The binder covers a patch of a ubiquitin-like domain-containing protein from grasses (Poaceae) that is built largely of loops, with parts of a helix and a strand alongside. The patch offers a tryptophan, several arginines and a glycine-rich stretch of backbone available for hydrogen bonding.

Target sequence: QHKHIGVDMSRQGVDEEEEDRKPVIKPGVHVTLKVRNTDGHTVYRTMRRTEQLQSLMDFYYASVPAVQRGTGRFLYDGGRLRGWQTPAELQMEDGDEVDFFTELLGGGG

Starting design, a 68-residue minibinder: PESPGELIERVVRDNGLQREFDQMDLKDDEILYRKAQEAMARAGGDEALAYRIFQEAALAFFEALRAQ

Structure prediction before any mutation:
């Protein structure tokens, strides 16, 4: 499925400004994750694979002050993340995406 | 060595609390995690004691949550 079109570019002015230079990444020690919300805002964080994901969540809330801390959910690979989990136990890899949602609407029912 | 998160998940499973646990928000997760850490610290490495201390705190916590 890699030939989808161009995407949802109809979004007017979608620019993929690649931030392709990340901090030095050491396999087995660090992982760079991105958090994306429904508005398309993306926050990147590099953390130790043994560090709790609470660190990523706290960083996200600090980056988006309009969102009240503790609200919403962080989703990865079809499941909800808990702050005490670590990238290592979930086998996360560089560039993996975490989705943040502030609404629990599963669609119209 | 069991982590506080593993202790939480084991106590939740053993005591039929999965439904309540799955509905918790992030702030409640943080509170529960702190309770697990404290239980393990008070138990001084005795895993059976840590379980008992945490189980009592967790049952009270979930009971309070249901009353809200």
């Amino acid at each position: 499925q890699h030939k989808h079109i161009g995407v949802d570019m109809s979004r007017q002015g979608v620019d993929e400004e690649e931030e392709d230079r990340k901090p030095v990444i050491k396999p087995g020690v660090h992982v760079t994750l991105k958090v994306r919300n429904t508005d398309g805002h993306t926050v990147y964080r590099t953390m130790r694979r043994t560090e709790q994901l609470q660190s990523l969540m706290d960083f996200y809330y600090a980056s988006v002050p309009a969102v009240q801390r503790g609200t919403g959910r962080f989703l990865y690979d079809g499941g909800r993340l808990r702050g005490w989990q670590t990238p290592a136990e979930l086998q996360m890899e560089d560039g993996d995406e975490v989705d943040f949602f502030t609404e629990l609407l599963g669609g119209g029912g | 060595p069991e982590s506080p998160g593993e202790l939480i998940e084991r106590v939740v499973r053993d005591n039929g609390l999965q439904r309540e646990f799955d509905q918790m928000d992030l702030k409640d997760d943080e509170i529960l995690y702190r309770k697990a850490q404290e239980a393990m610290a008070r138990a001084g490495g005795d895993e059976a004691l840590a379980y008992r201390i945490f189980q009592e705190a967790a049952l009270a916590f979930f009971e309070a949550l249901r009353a809200q």

The binder's I8, F21 and Y33, from its first, second and third helices, gather around the target's W84. Binder D29 forms salt bridges with target R80 and R82, and binder E30 with target R69. Binder L26, early in the third helix, rests against target M57, Y61 and G70.

All structures and binding effects here are computed; none of these binders was made or assayed. Each mutant is built on the best design so far and compared with it.

## Mutant 1: G5L+D22E

Binder G5, in the first helix, grazes target W84, while D22, in the second, lightly touches target R80 and R82. Predicted binding is much weaker. The mutant cannot be placed reliably on the target, so the cause is unclear, and the starting design stays.

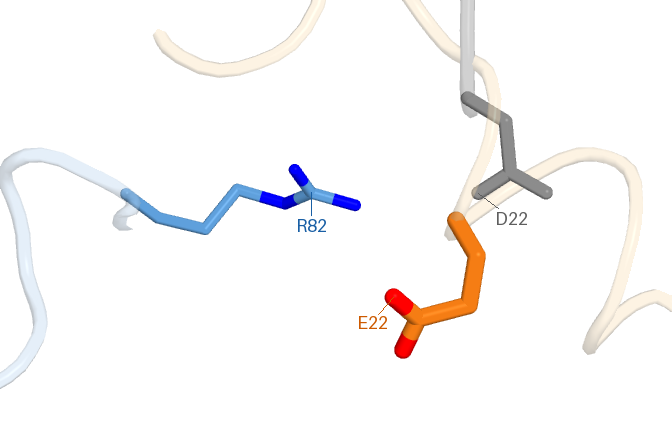
D22E near target R82, with the old side chain in gray, the new one in orange and target residues in blue. These views use one predicted model apiece and draw its polar contacts as dashes; only those that persist from model to model count as bonds in the text.

## Mutant 2: G5F+D25S

G5 becomes aromatic, and the binder's loop residue D25, which brushes target G70 and R80, loses its charge. This pair ranks far lower and is dropped. No dependable complex emerges; a bulky residue at position 5 may crowd target W84, although neither mutation is tried alone.

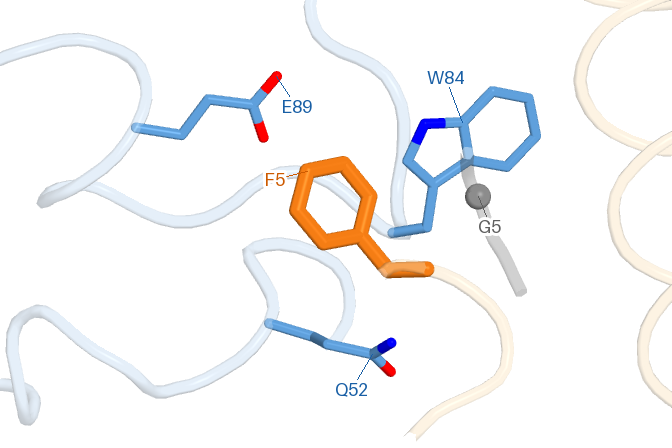
G5F with target Q52, W84 and E89.

## Mutant 3: F21V+D29Y

Binder F21 and D29 both lie against target R82 and W84. The backbone of F21 hydrogen-bonds to R82, and D29 pairs with R80 and R82. Replacing both is predicted to impair binding severely. The binding mode becomes uncertain, plausibly because an aromatic contact and a complementary charge vanish together.

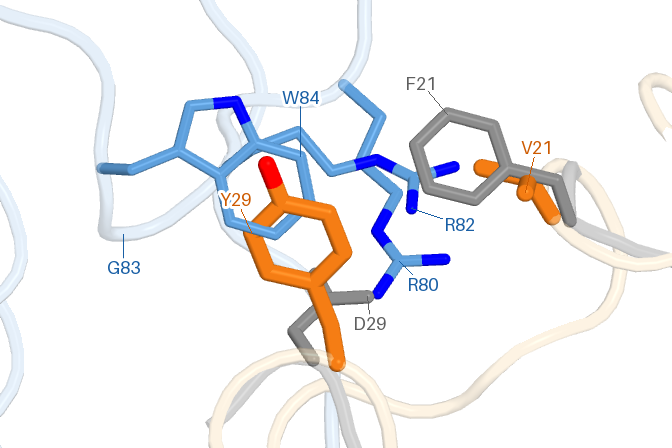
F21V+D29Y laid onto the earlier design's pose, with target R80, R82, G83 and W84.

## Mutant 4: E9M+E30H

Binder E9, in the first helix, skims target W84. E30, in the third, hydrogen-bonds to target Q54 and pairs with R69, but sits near the like charge of D58. The mutant is expected to be a weaker binder and is not kept. Its placement is unresolved, but losing the salt bridge may outweigh any relief from repulsion.

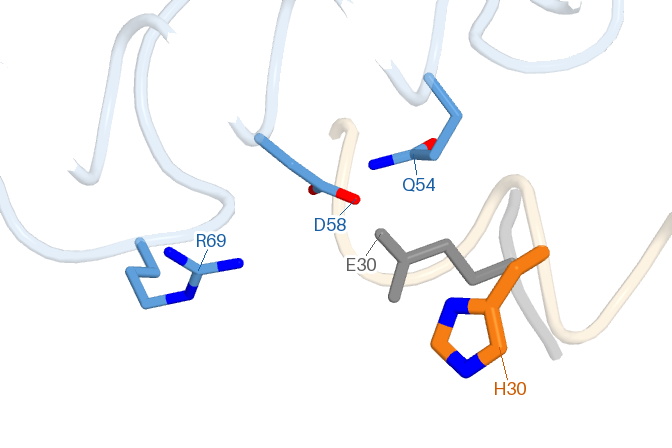
E30H among target Q54, D58 and R69.

## Mutant 5: F21Y+Y33M

Both aromatic binder residues beside target W84 change, including Y33, which also hydrogen-bonds to target Q52. The mutations are predicted to diminish binding sharply, and no clear docking arrangement remains. The added hydroxyl at position 21, the missing ring at 33, or both could be responsible.

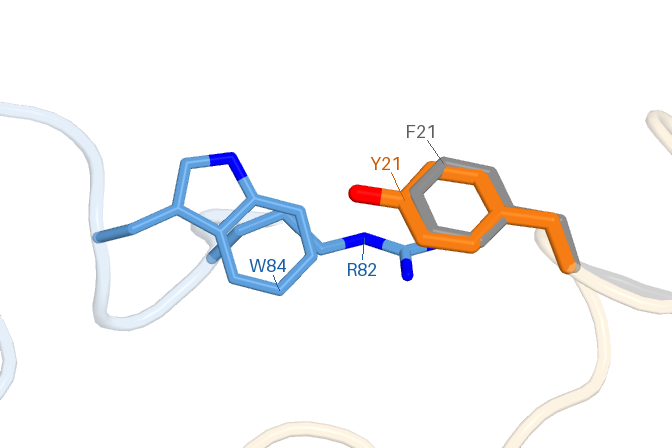
F21Y overlaid on the earlier design's pose, beside target R82 and W84.

## Mutant 6: E9K+K27S

Binder E9 has only slight contact with target W84, as does third-helix K27 with target R69 and G70. The mutant ranks far lower, leaving the starting design in place. There is no trustworthy pose to explain this, though a lysine at position 9 might suit an arginine-rich patch poorly.

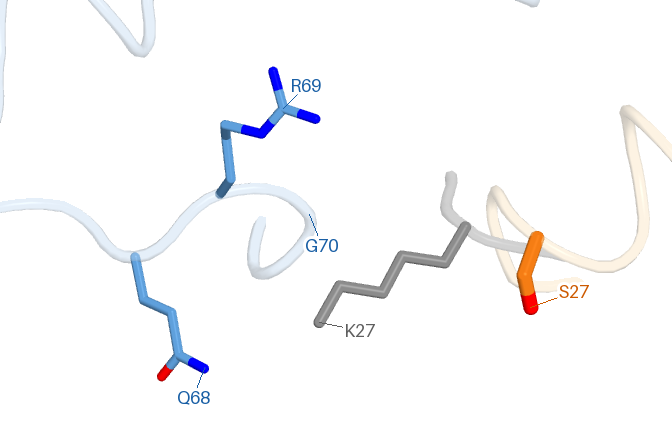
K27S near target Q68, R69 and G70.

## Mutant 7: Q23R+M24S

Binder Q23 ends the second helix and has no persistent target contact; M24, in the following loop, hydrogen-bonds to target R80 through its backbone. Predicted binding is much stronger, and this becomes the best design so far.

S24 keeps the backbone bond and adds a hydrogen bond to target R82, while R23 only brushes target R73. Binder L26 trades contact with target M57 for R69. A small hydroxyl side chain probably suits the neighboring arginines better than methionine does, but the credit cannot be divided between the mutations.

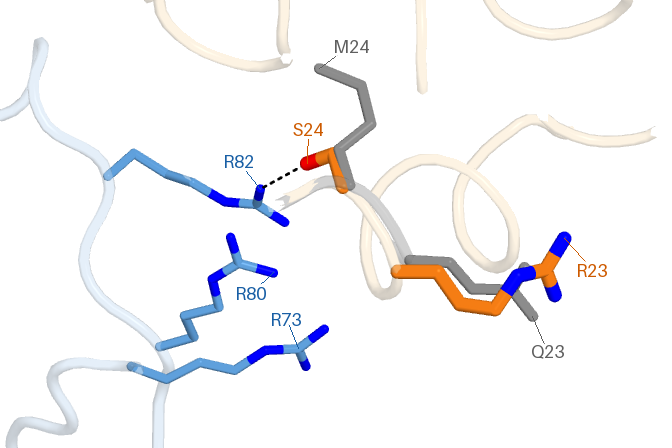
Q23R+M24S with target R73, R80 and R82.

## Mutant 8: L7M+K27Q

In the current binder, neither first-helix L7 nor K27 holds a steady contact with the target. The pair is predicted to improve binding and is carried forward. M7 and Q27 make no lasting contacts either, so the interface does not explain the gain.

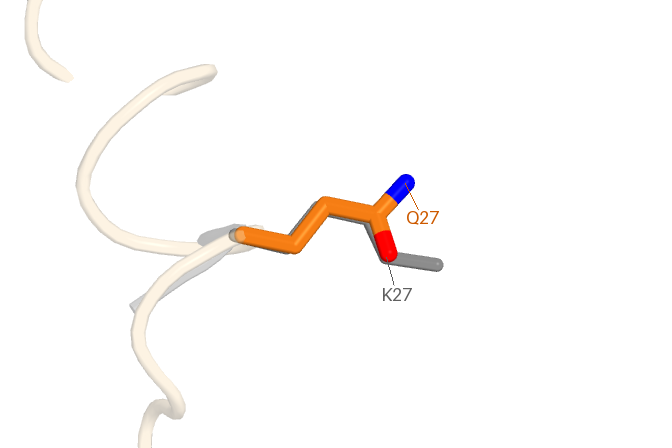
K27Q, with no target residue close enough to be drawn.

## Mutant 9: G5R+D29H

Binder G5 lies at the fringe of target W84, and D29 bridges to target R80 and R82. A much weaker binder is expected, and it has no well-defined position on the target. As with D29Y, removing the carboxylate is a likely cause, and the new arginine could add crowding or repulsion.

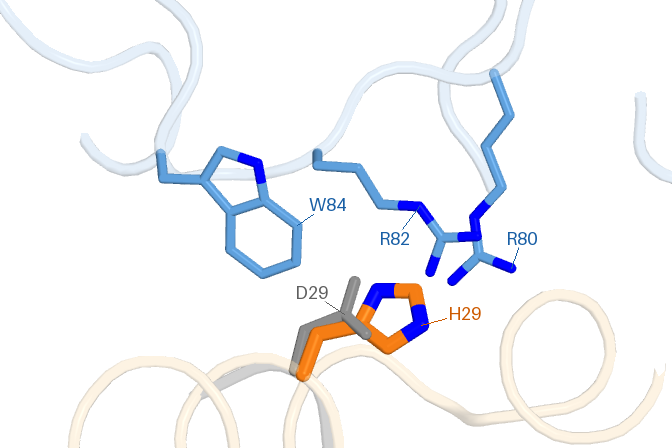
D29H laid onto the earlier design's pose, with target R80, R82 and W84.

## Mutant 10: F21W

Binder F21, nestled against target R82 and W84, receives a larger ring system. This single mutation is predicted to impair binding greatly. No convincing complex is found, which suggests that the space fits a phenyl ring but not an indole. The earlier valine and tyrosine mutants are consistent with a demanding fit.

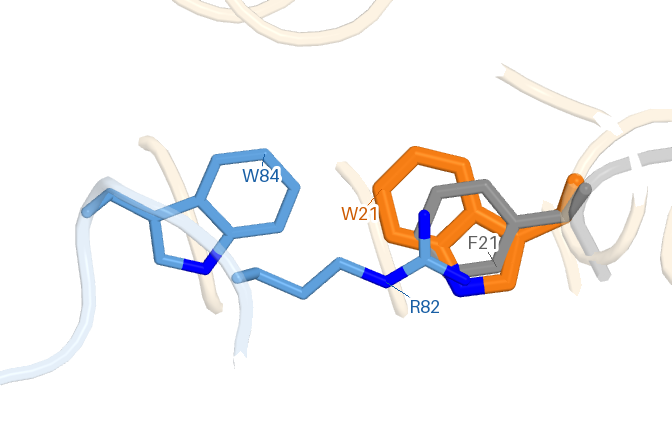
F21W beside target R82 and W84.

## Mutant 11: S24L+D25P

In the binder's loop, S24 hydrogen-bonds to target R80 and R82, and D25 grazes G70 and R80. The mutant ranks far lower and is discarded.

L24 retains the backbone bond to R80 but loses the bond to R82, and binder D22 loses a backbone bond to target R73. Binder L26 leaves target R69 for M57 and F74. The result supports a role for the serine hydroxyl, although proline may also strain the loop.

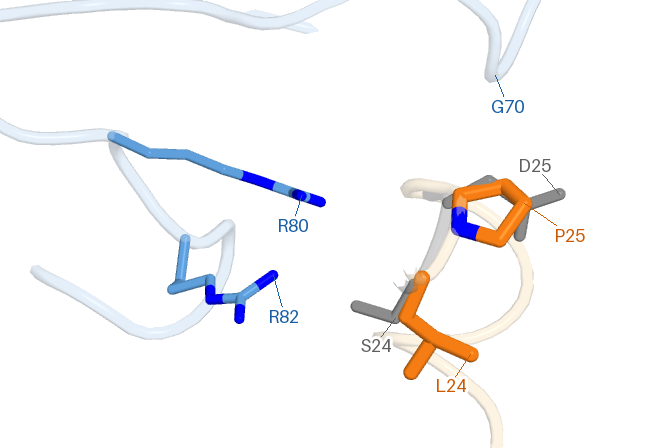
S24L+D25P with target G70, R80 and R82.

## Mutant 12: I8F+D22K

Binder I8 leans on target W84, and the backbone of D22 hydrogen-bonds to target R73 and R80. Predicted binding is far weaker with these mutations. Both new residues keep those contacts, while binder E9 gains contact with W84 and L26 loses it with target R69. These small changes explain little; a charge reversal beside the target's arginines is one possible cause.

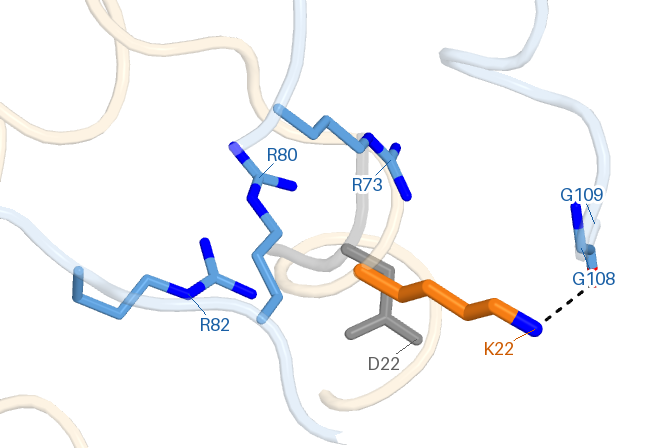
D22K with target R73, R80, R82, G108 and G109.

## Mutant 13: R23D+Y33S

Binder R23 just reaches target R73, whereas Y33 hydrogen-bonds to target Q52 and sits against W84. Together the mutations are predicted to diminish binding substantially. The binder shifts on the target, with D23 still skimming R73. S33 loses the Q52 bond and most contact with W84, probably because it is too short to stand in for tyrosine.

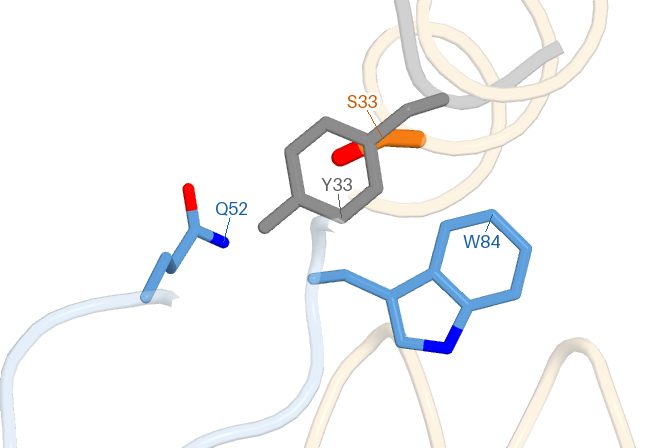
Y33S near target Q52 and W84.

## Mutant 14: R23V+E30N

Binder R23, at the edge of target R73, changes along with E30, the partner of target Q54 and R69. This is expected to be a far weaker binder. Its orientation is uncertain, but it shares with mutant 4 the loss of a negative charge opposite R69, which may matter in both.

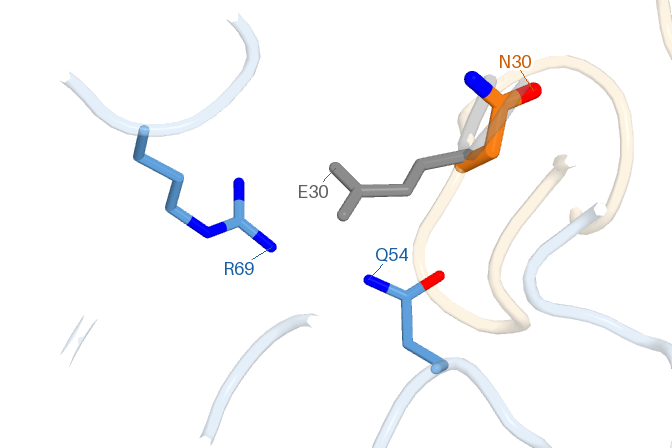
E30N overlaid on the earlier design's pose, with target Q54 and R69.

## Mutant 15: F21Q+D25W

Binder F21, against target R82 and W84, becomes polar, and D25, loosely touching target G70 and R80, becomes bulky. The pair ranks far lower, so mutant 8 remains the best design so far. No reliable pose is available, but loss of the phenyl ring is a reasonable suspect given the other results at position 21.

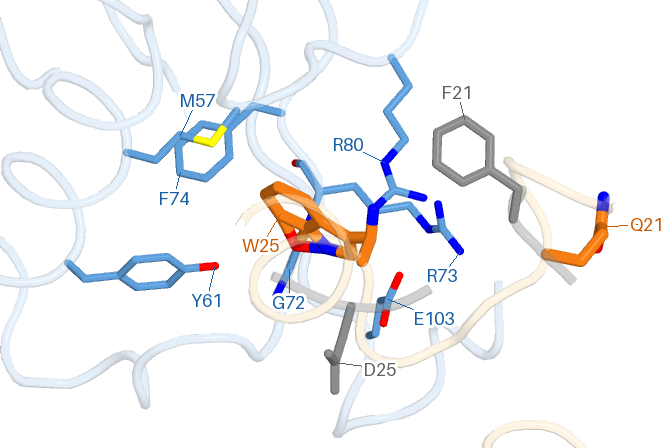
F21Q+D25W with target M57, Y61, G72, R73, F74, R80 and E103.

## Mutant 16: L26N

Binder L26 lies against target Y61, R69 and G70 without forming hydrogen bonds. Asparagine is predicted to boost binding, and the mutation is kept.

N26 hydrogen-bonds to target Y61, contacts F74 and forms backbone-to-backbone bonds with G70 and G72. Its neighbors engage too: Q27 bonds to the backbone of target G70, D25 rests on target T71, and R23 takes over from D22 in bonding to target R73. The smaller, polar side chain appears to let this segment settle against the glycine-rich loop, where few side chains shield the backbone.

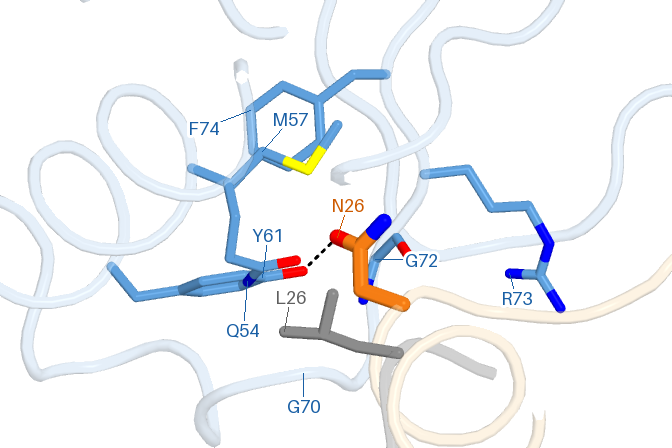
L26N with target Q54, M57, Y61, G70, G72, R73 and F74.

## Mutant 17: D25L+Q27N

Binder D25 touches target T71, and Q27 shares a backbone hydrogen bond with target G70. Predicted binding is essentially unchanged, and the pair is not adopted. Both contacts persist, while L25 also reaches target R73 and N27 bonds to the backbone of target R69. The additions may be worth little, or may be offset by losing an acid near arginines.

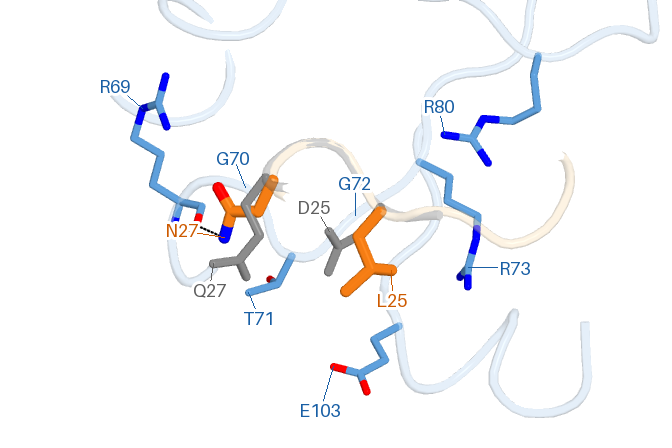
D25L+Q27N with target R69, G70, T71, G72, R73, R80 and E103.

## The resulting design

The best design overall is mutant 16, which carries L7M+Q23R+M24S+L26N+K27Q. It ranks far higher than the starting design, and its interface is predicted with confidence.

Final sequence: PESPGEMIERVVRDNGLQREFDRSDNQDDEILYRKAQEAMARAGGDEALAYRIFQEAALAFFEALRAQ

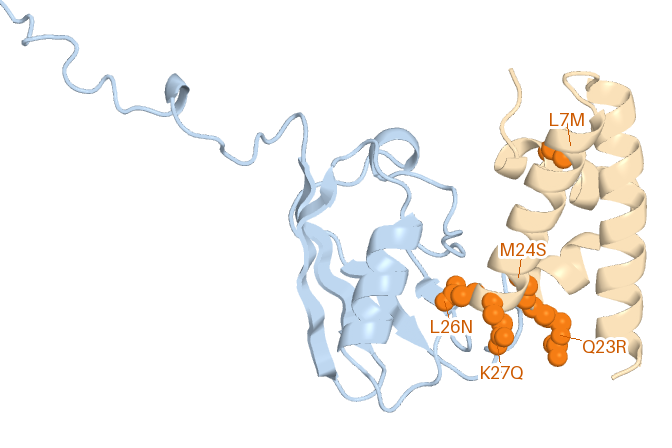
The whole final complex, with the target in pale blue, the binder in pale orange and side chains that differ from the start as orange spheres.

## What this target wants

The predictions favor a closely fitted hydrophobic group around target W84: isoleucine at binder position 8, phenylalanine at 21 and tyrosine at 33, which also hydrogen-bonds to target Q52. They favor acids facing the target's arginines, with D29 opposite R80 and R82, and E30 opposite R69.

Where the binder turns from its second helix into its third, small polar side chains are preferred. Serine at 24 reaches target R82, and asparagine at 26 reaches target Y61, while the surrounding backbone bonds to target G70, G72, R73 and R80. Binder positions 25 and 27 appear to allow some variety.

The predictions disfavor resizing F21, shrinking Y33, removing the acids at 29 and 30, adding bulk at 5, and combining leucine at 24 with proline at 25. Mutants with lysine at 9 or 22 also rank far lower. Only F21W and L26N are tried alone, so the other preferences are inferences from paired mutations.